User: I have a 94-residue minibinder against a type II toxin-antitoxin system PemK/MazF family toxin from Planctomycetota.

Target: MPSTTTCKTGDVVLVRFPFTDLTTHKRRPVLVVSPNEFSARHGDIVIVPLTSRAQGREFQLDKWREAGLINPTWLKALIATVAESLVEKRLGSLHPKDEGKVASVLGTLIEAKFIG

Starting design: DKLADKMINFLSEMAKLFAKKDRKKLEKFKDKVKAGKATKKDARKAFDTFNDAMEELAKKIGEKKAQKKLDKLMKKNGVEEDDFNDFYMLFWNN

The two are predicted to dock like this:
């Protein structure tokens, strides 16, 4: 059986999204935002889902092609923890020019007083 | 293969809305898929062509109308957002 490649912070990966209907195996692109140490310890990753449906300019990745994505892509304003075993393929890595957008999106999801 | 067939039908219908140059590029890709010869690079180029053509369509008829045409043809062909990624994976050479 092929083994899953170890995920790293900033990786763009396809996962079987755990919030979808159990009767279908749909692959969804997500951005890994958890530290490498988190996944090594828990076998989990923290992700921000990605979508090809427009979500507003502030969510749009400028360098989606360079990240390995096939369509214009937006960050969803959502954060989740999923098992690393759900990762099926690594498409690429977030381009450095989009890191500011990811930081901004995460900042809208998590109150600053809860970030140490 | 049902995924490849519905995606090819979807691309054919969308291509009718695109400029001749983009339609011809997508038709060449379709021929390679049917012949079992399409590579990951071929698929990447086809999605780039599709996305560029969608941008041109949006400039011509407006983003809202272009999105409506895309949504209508996706629904007609039973194509969902996730199907694009699954289709691309067919060419990943596994």
């Amino acid at each position: 059986m092929p083994s899953t490649t170890t995920c790293k912070t900033g990786d763009v990966v396809l996962v079987r999204f755990p919030f979808t209907d159990l009767t279908t195996h749909k692959r969804r692109p997500v951005l890994v935002v958890s530290p490498n140490e988190f996944s090594a310890r828990h076998g989990d990753i923290v992700i921000v889902p990605l979508t090809s449906r427009a979500q507003g300019r502030e969510f749009q990745l400028d360098k989606w092609r360079e990240a390995g994505l096939i369509n214009p892509t937006w960050l969803k304003a959502l954060i989740a923890t999923v098992a690393e075993s759900l990762v099926e393929k690594r498409l690429g890595s977030l381009h450095p020019k989009d890191e500011g957008k990811v930081a901004s999106v995460l900042g809208t999801l998590i109150e600053a007083k809860f970030i140490g | 293969d049902k995924l490849a067939d519905k995606m090819i039908n979807f691309l054919s219908e969308m291509a009718k809305l695109f400029a001749k140059k983009d339609r011809k590029k997508l038709e060449k890709f379709k021929d390679k898929v049917k012949a079992g010869k399409a590579t990951k690079k071929d698929a990447r180029k086809a999605f780039d062509t599709f996305n560029d053509a969608m941008e041109e369509l949006a400039k011509k008829i407006g983003e809202k109308k272009a999105q409506k045409k895309l949504d209508k043809l996706m629904k007609k062909n039973g194509v969902e957002e996730d199907d694009f990624n699954d289709f691309y994976m067919l060419f990943w050479n596994n």

How does it sit?

Advisor: The binder's third helix lies along target residues Arg65 and Leu69 to Pro72. Its fifth helix and the preceding loop bring acidic side chains to the target's Lys26, Arg27 and Arg28, and nonpolar ones to its Leu14, Ile70 and Leu91. All structures and binding effects here are computed predictions, not laboratory measurements.

User: Binder Phe47 rests against target Ile70. Would you keep F47L or drop it?

Advisor: Drop it; predicted binding suffers. The mutant has no reliable pose, so its contacts are unknown. Leucine is still hydrophobic, but may cover Ile70 less well than a broad ring.

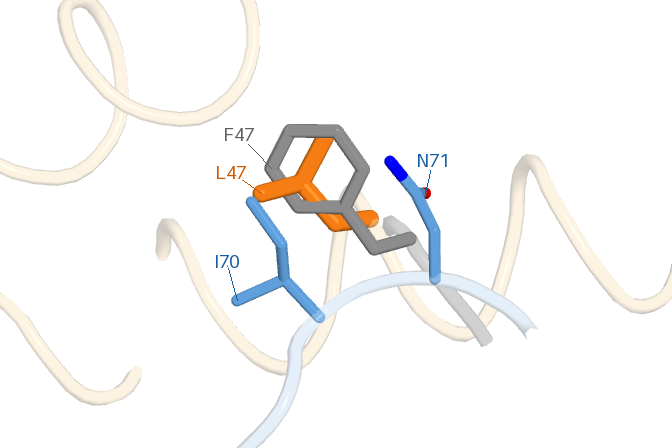
F47L near target Ile70 and Asn71, with the old side chain gray, the new one orange and target residues blue. These views use one predicted model apiece and draw its polar contacts as dashes; the text follows the consensus of the predictions, so the two can differ.

User: Binder Tyr88 also leans on target Ile70. Is binding impaired by Y88I?

Advisor: Yes, it is predicted to be impaired, and no dependable pose emerges. A shorter, branched side chain probably cannot reach across Ile70 as the ring does.

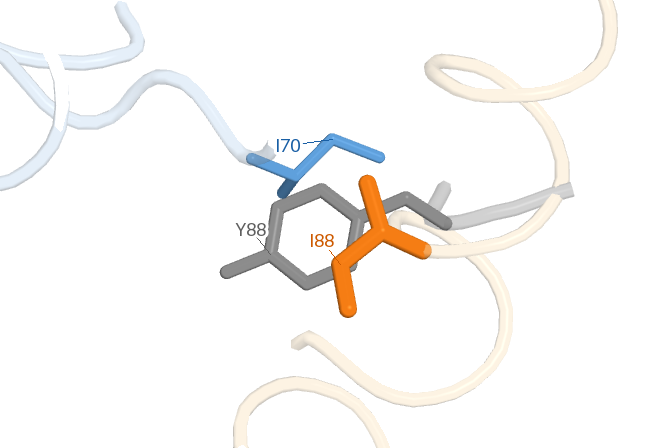
Y88I beside target Ile70.

User: Does F47E/Y88W, replacing both those rings on target Ile70, leave binding intact?

Advisor: No, modelled binding falls sharply and the placement is uncertain. Glutamate may put a charge against a nonpolar surface, and tryptophan may be too bulky, but their effects cannot be separated.

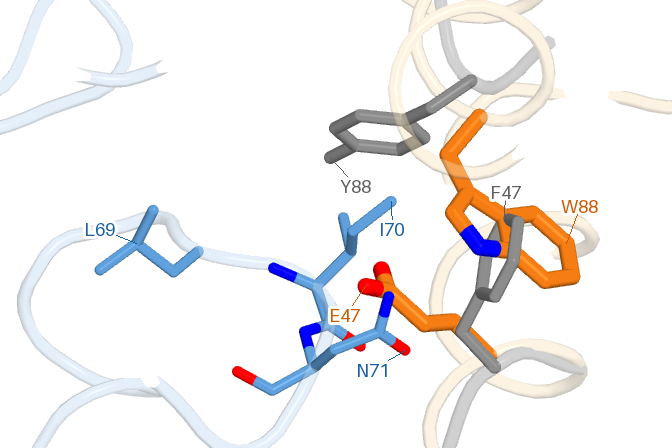
F47E/Y88W laid onto the earlier design's pose, with target Leu69, Ile70 and Asn71.

User: Binder Arg44 touches target Arg65 and hydrogen-bonds to the target's Leu69 backbone. Binder Asp82 lies against target Lys26 and Arg28, forming a salt bridge with the latter. Does R44N/D82N weaken the interaction?

Advisor: Yes, greatly, in the prediction, leaving no trustworthy pose. Asparagine is short, uncharged and a poor helix former, which could matter at either position.

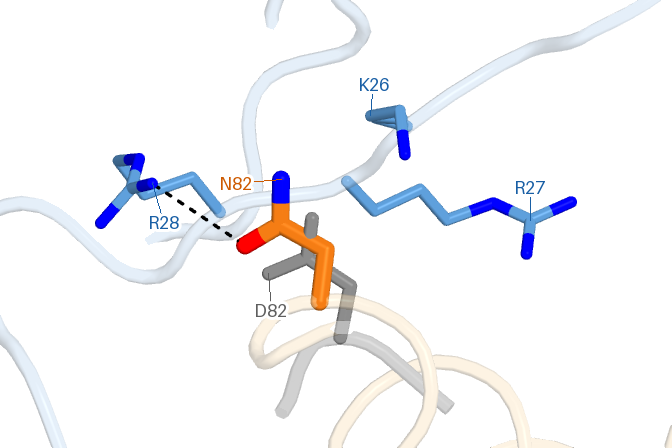
D82N with target Lys26, Arg27 and Arg28.

User: Binder Met89 nestles against target Leu14, Arg27 and Lys89. Tell me if R44Q/M89V, which also replaces that arginine by target Arg65 and Leu69, compromises binding.

Advisor: No, predicted binding is about the same. Binder Gln44 makes no lasting contact, and Val89 reaches only target Arg27, so the lost contacts seem dispensable in this combination. With no gain, the starting sequence remains the working design.

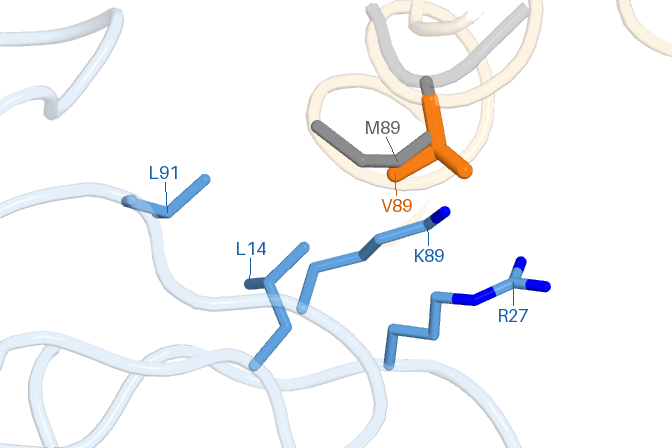
M89V with target Leu14, Arg27, Lys89 and Leu91.

User: Binder Asp52 forms a salt bridge with target Arg65, as Asp82 does with target Arg28. Is D52E/D82Y a better binder than the working design?

Advisor: Yes, it is predicted to be better, and it becomes the working design. Binder Glu52 has no steady partner, while Tyr82 lies against target Lys26 and Arg28 and hydrogen-bonds to Arg28. Binder Lys6 also comes near target Lys26, a like charge. A ring against those long basic side chains plausibly outweighs the lost salt bridges, though neither substitution appears alone.

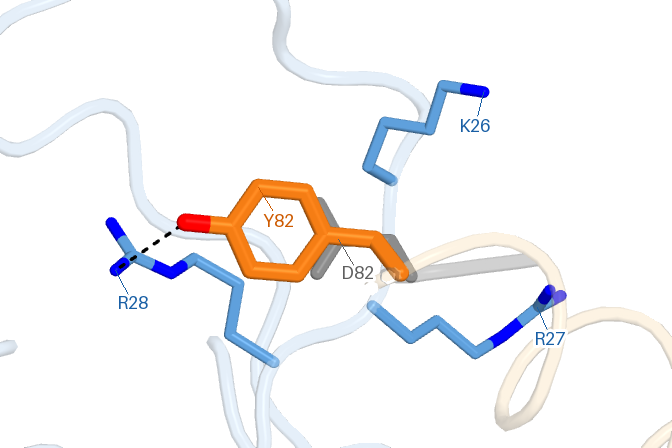
D82Y with target Lys26, Arg27 and Arg28.

User: Binder Phe84 only grazes target Ile70 and Asn71, while Met89 meets target Leu14, Arg27 and Lys89. Would you keep F84G/M89A?

Advisor: Drop it; computed binding suffers badly, with no reliable pose. Both substitutions remove nonpolar bulk, and glycine may also loosen the fifth helix. Either could be responsible.

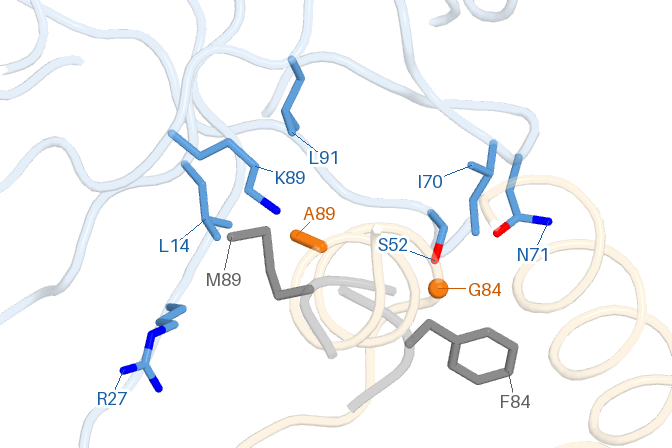
F84G/M89A with target Leu14, Arg27, Ser52, Ile70, Asn71, Lys89 and Leu91.

User: Binder Asn85 sits against target Leu14. Is binding impaired by N85V?

Advisor: Not at all; the prediction has it enhanced, so Val85 joins the working design. It touches the same leucine, and a nonpolar side chain probably suits that neighbour better than an amide.

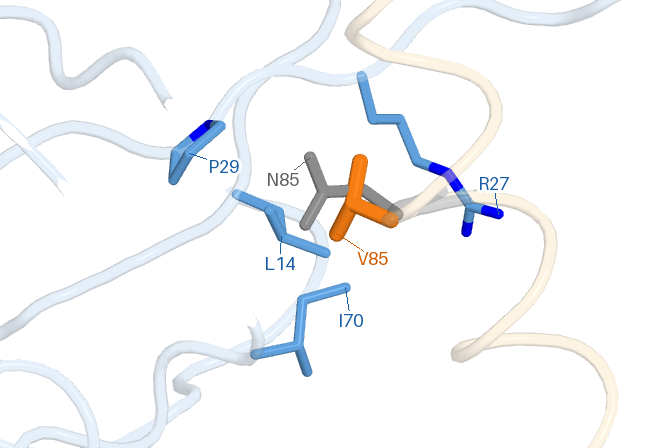
N85V with target Leu14, Arg27, Pro29 and Ile70.

User: Binder Arg44 still hydrogen-bonds to the target's Leu69 backbone and touches target Arg65, despite their like charges. Does R44T leave binding intact?

Advisor: No, expected binding is severely impaired and the pose is unresolved. The lost contacts alone do not explain this, since the Gln44 mutant did without them, albeit in another background. Threonine and asparagine are both shorter and less suited to helices than arginine or glutamine, which may be the distinction.

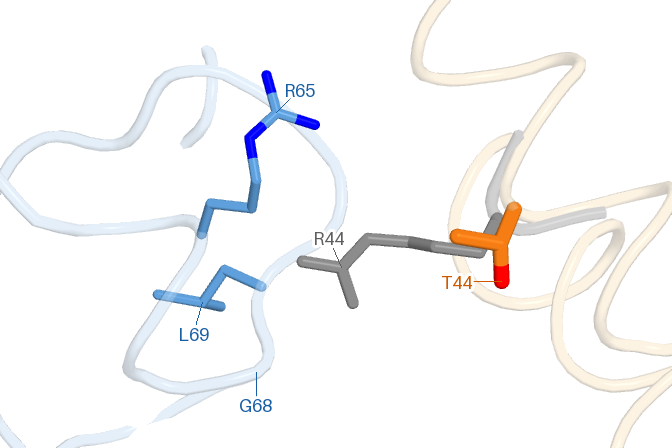
R44T with target Arg65, Gly68 and Leu69.

User: Binder Phe84 skims target Ile70 and Asn71, and Val85 touches target Leu14. Does F84Y/V85Y weaken the interaction?

Advisor: No, the modelled interaction tightens, and both substitutions enter the working design. Binder Tyr84 remains peripheral, but Tyr85 spreads across target Leu14, Pro29, Ile70 and Leu91 and hydrogen-bonds to the Ile70 backbone. Elsewhere, binder Asp86 gains a hydrogen bond to the target's Arg27 backbone, binder Asn51 settles against target Asn71, and binder Asp71 loses a salt bridge to target Arg53. Filling the hydrophobic patch is a likely reason, although the pair cannot prove it.

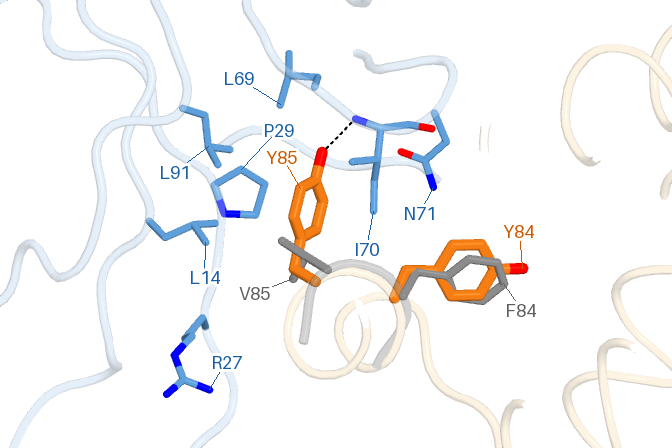
F84Y/V85Y with target Leu14, Arg27, Pro29, Leu69, Ile70, Asn71 and Leu91.

User: Binder Tyr82 now covers target Lys26, Arg28 and Pro29, and Asp86 holds target Arg27 by a salt bridge and a backbone hydrogen bond. Tell me if Y82W/D86R compromises binding.

Advisor: Yes, predicted binding is heavily compromised. Binder Trp82 shifts onto target Lys26 and Arg27, and Arg86 merely touches Arg27. Among other rearrangements, binder Glu80 and Asp83 lose their salt bridges to target Lys26. Positive charge probably suits this basic stretch poorly, though the larger ring may contribute.

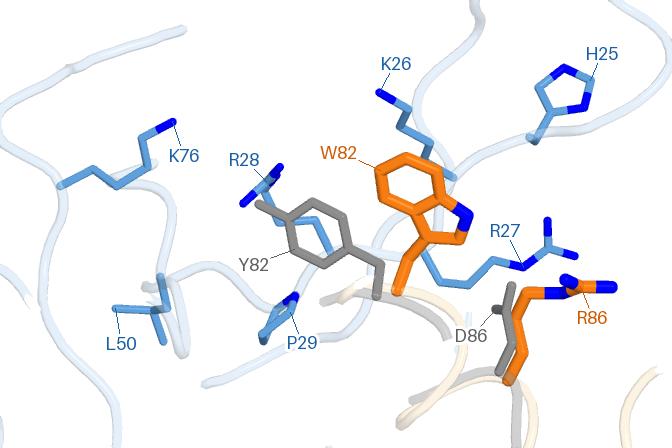
Y82W/D86R with target His25, Lys26, Arg27, Arg28, Pro29, Leu50 and Lys76.

User: D86L changes only that aspartate paired with target Arg27. Is this a better binder than the working design?

Advisor: No, it is predicted to be a much poorer one. Binder Leu86 hardly reaches target Leu14 or Arg27. Binder Glu80 also loses its salt bridge to target Lys26, and Glu81 its hydrogen bond to target Thr51. Contacts gained elsewhere do not compensate, suggesting that Asp86 anchors this region through charge and hydrogen bonding.

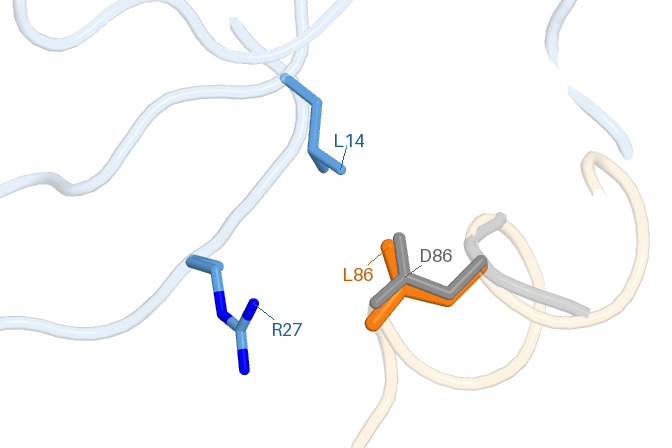
D86L with target Leu14 and Arg27, the old binder laid onto the new pose.

User: Binder Glu81 hydrogen-bonds to target Thr51 and the Ser52 backbone, while Tyr85 covers the patch around target Leu14 and bonds to the Ile70 backbone. Keep E81Y/Y85F or drop it?

Advisor: Drop it; binding suffers greatly in the prediction. Binder Tyr81 lies against target Ser52 and Arg53 without the hydrogen bonds. Phe85 keeps the nonpolar contacts and adds target Leu69, but has no hydroxyl for the backbone. Packing apparently cannot replace these polar links, though which loss matters more is unclear.

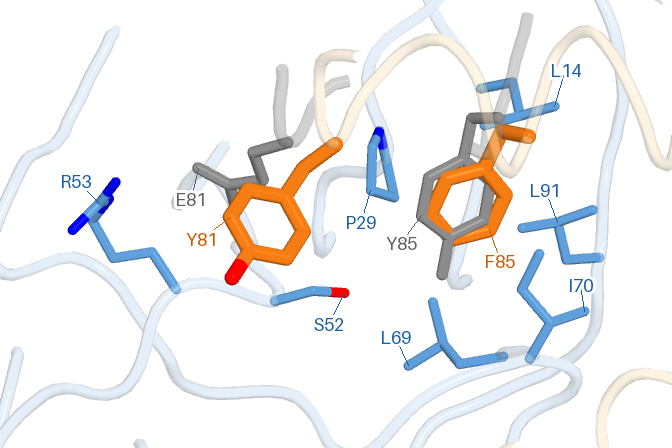
E81Y/Y85F with target Leu14, Pro29, Ser52, Arg53, Leu69, Ile70 and Leu91.

User: Binder Asp48 forms a salt bridge with target Arg65. Is binding impaired by D48P?

Advisor: Yes, computed binding is strongly impaired. Binder Pro48 has no stable contact, and binder Trp92 slips off target Leu91. Proline removes the charge and probably distorts the third helix too, so the cost need not all come from the salt bridge.

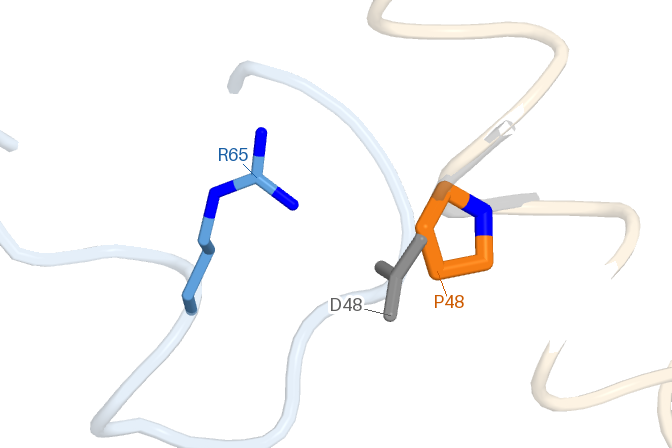
D48P beside target Arg65.

User: Binder Tyr85 spans target Leu14, Pro29, Ile70 and Leu91, and Tyr88 also rests on Ile70. Does Y85M/Y88M leave binding intact?

Advisor: No, predicted binding drops steeply, with no credible pose. Flexible methionines presumably lack the shape of the rings and cannot supply Tyr85's hydrogen bond. The Y88I result suggests that position 88 could account for part of the loss.

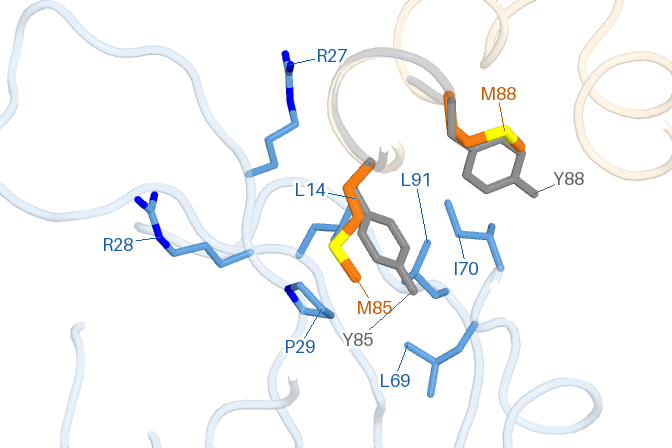
Y85M/Y88M laid onto the earlier design's pose, with target Leu14, Arg27, Arg28, Pro29, Leu69, Ile70 and Leu91.

User: Binder Met89 still contacts target Leu14, Arg27 and Lys89. Does M89L weaken the interaction?

Advisor: No, the modelled interaction is essentially unaffected. Binder Leu89 touches the same residues, as might be expected from its similar size and hydrophobicity. Binder Asp86 loses its backbone hydrogen bond to target Arg27, while binder Asp71 regains its salt bridge to target Arg53. The working design keeps methionine.

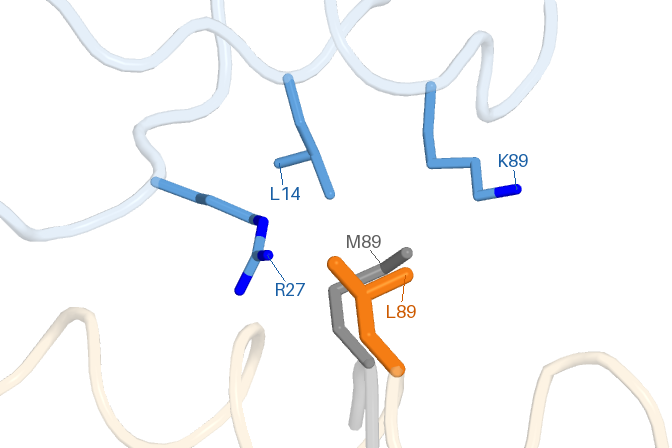
M89L with target Leu14, Arg27 and Lys89.

User: Which design comes out best, and what does this target want?

Advisor: The best carries D52E/D82Y/F84Y/N85Y. It is predicted to bind far better than the start, with a confidently modelled interface.

Final design: DKLADKMINFLSEMAKLFAKKDRKKLEKFKDKVKAGKATKKDARKAFDTFNEAMEELAKKIGEKKAQKKLDKLMKKNGVEEYDYYDFYMLFWNN

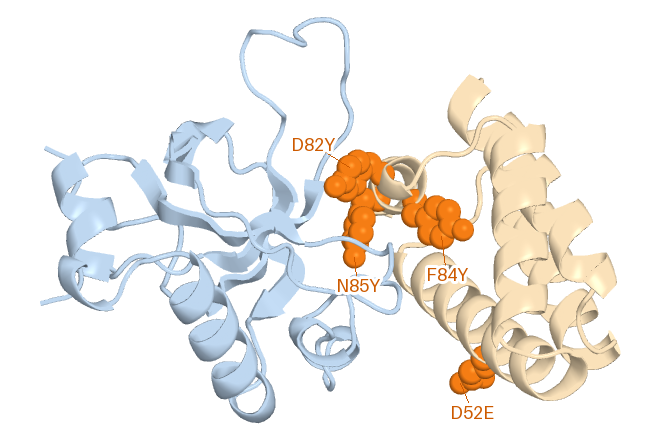
The whole final complex, with the target pale blue, the binder pale orange and side chains that differ from the start as orange spheres.

The predictions favor aromatic cover for the target's hydrophobic patch: binder Phe47 and Tyr88 on target Ile70, and Tyr85 spanning target Leu14, Pro29, Ile70 and Leu91 while bonding to the backbone. Binder position 89 accepts methionine or leucine, and apparently valine. Binder Trp92 and Asn51 also contact the target, but their importance is untested.

Around that patch, they favor acidic binder residues: above all Asp86 at target Arg27, with Asp48 at Arg65, Glu81 at Thr51 and Ser52, and the untested Glu80 and Asp83 at Lys26. Not every salt bridge is needed, since the best design gives up those of Asp52 and Asp82 and lays Tyr82 along target Lys26 and Arg28. Binder position 44 seems to suit a long, helix-friendly side chain.

The predictions argue against replacing the binder's rings at 47 and 88 with aliphatic side chains, removing the acid at 86, or putting threonine at 44 or proline at 48. Paired substitutions add a less certain warning against glycine at 84 and against losing the hydrogen bonds at 81 and 85.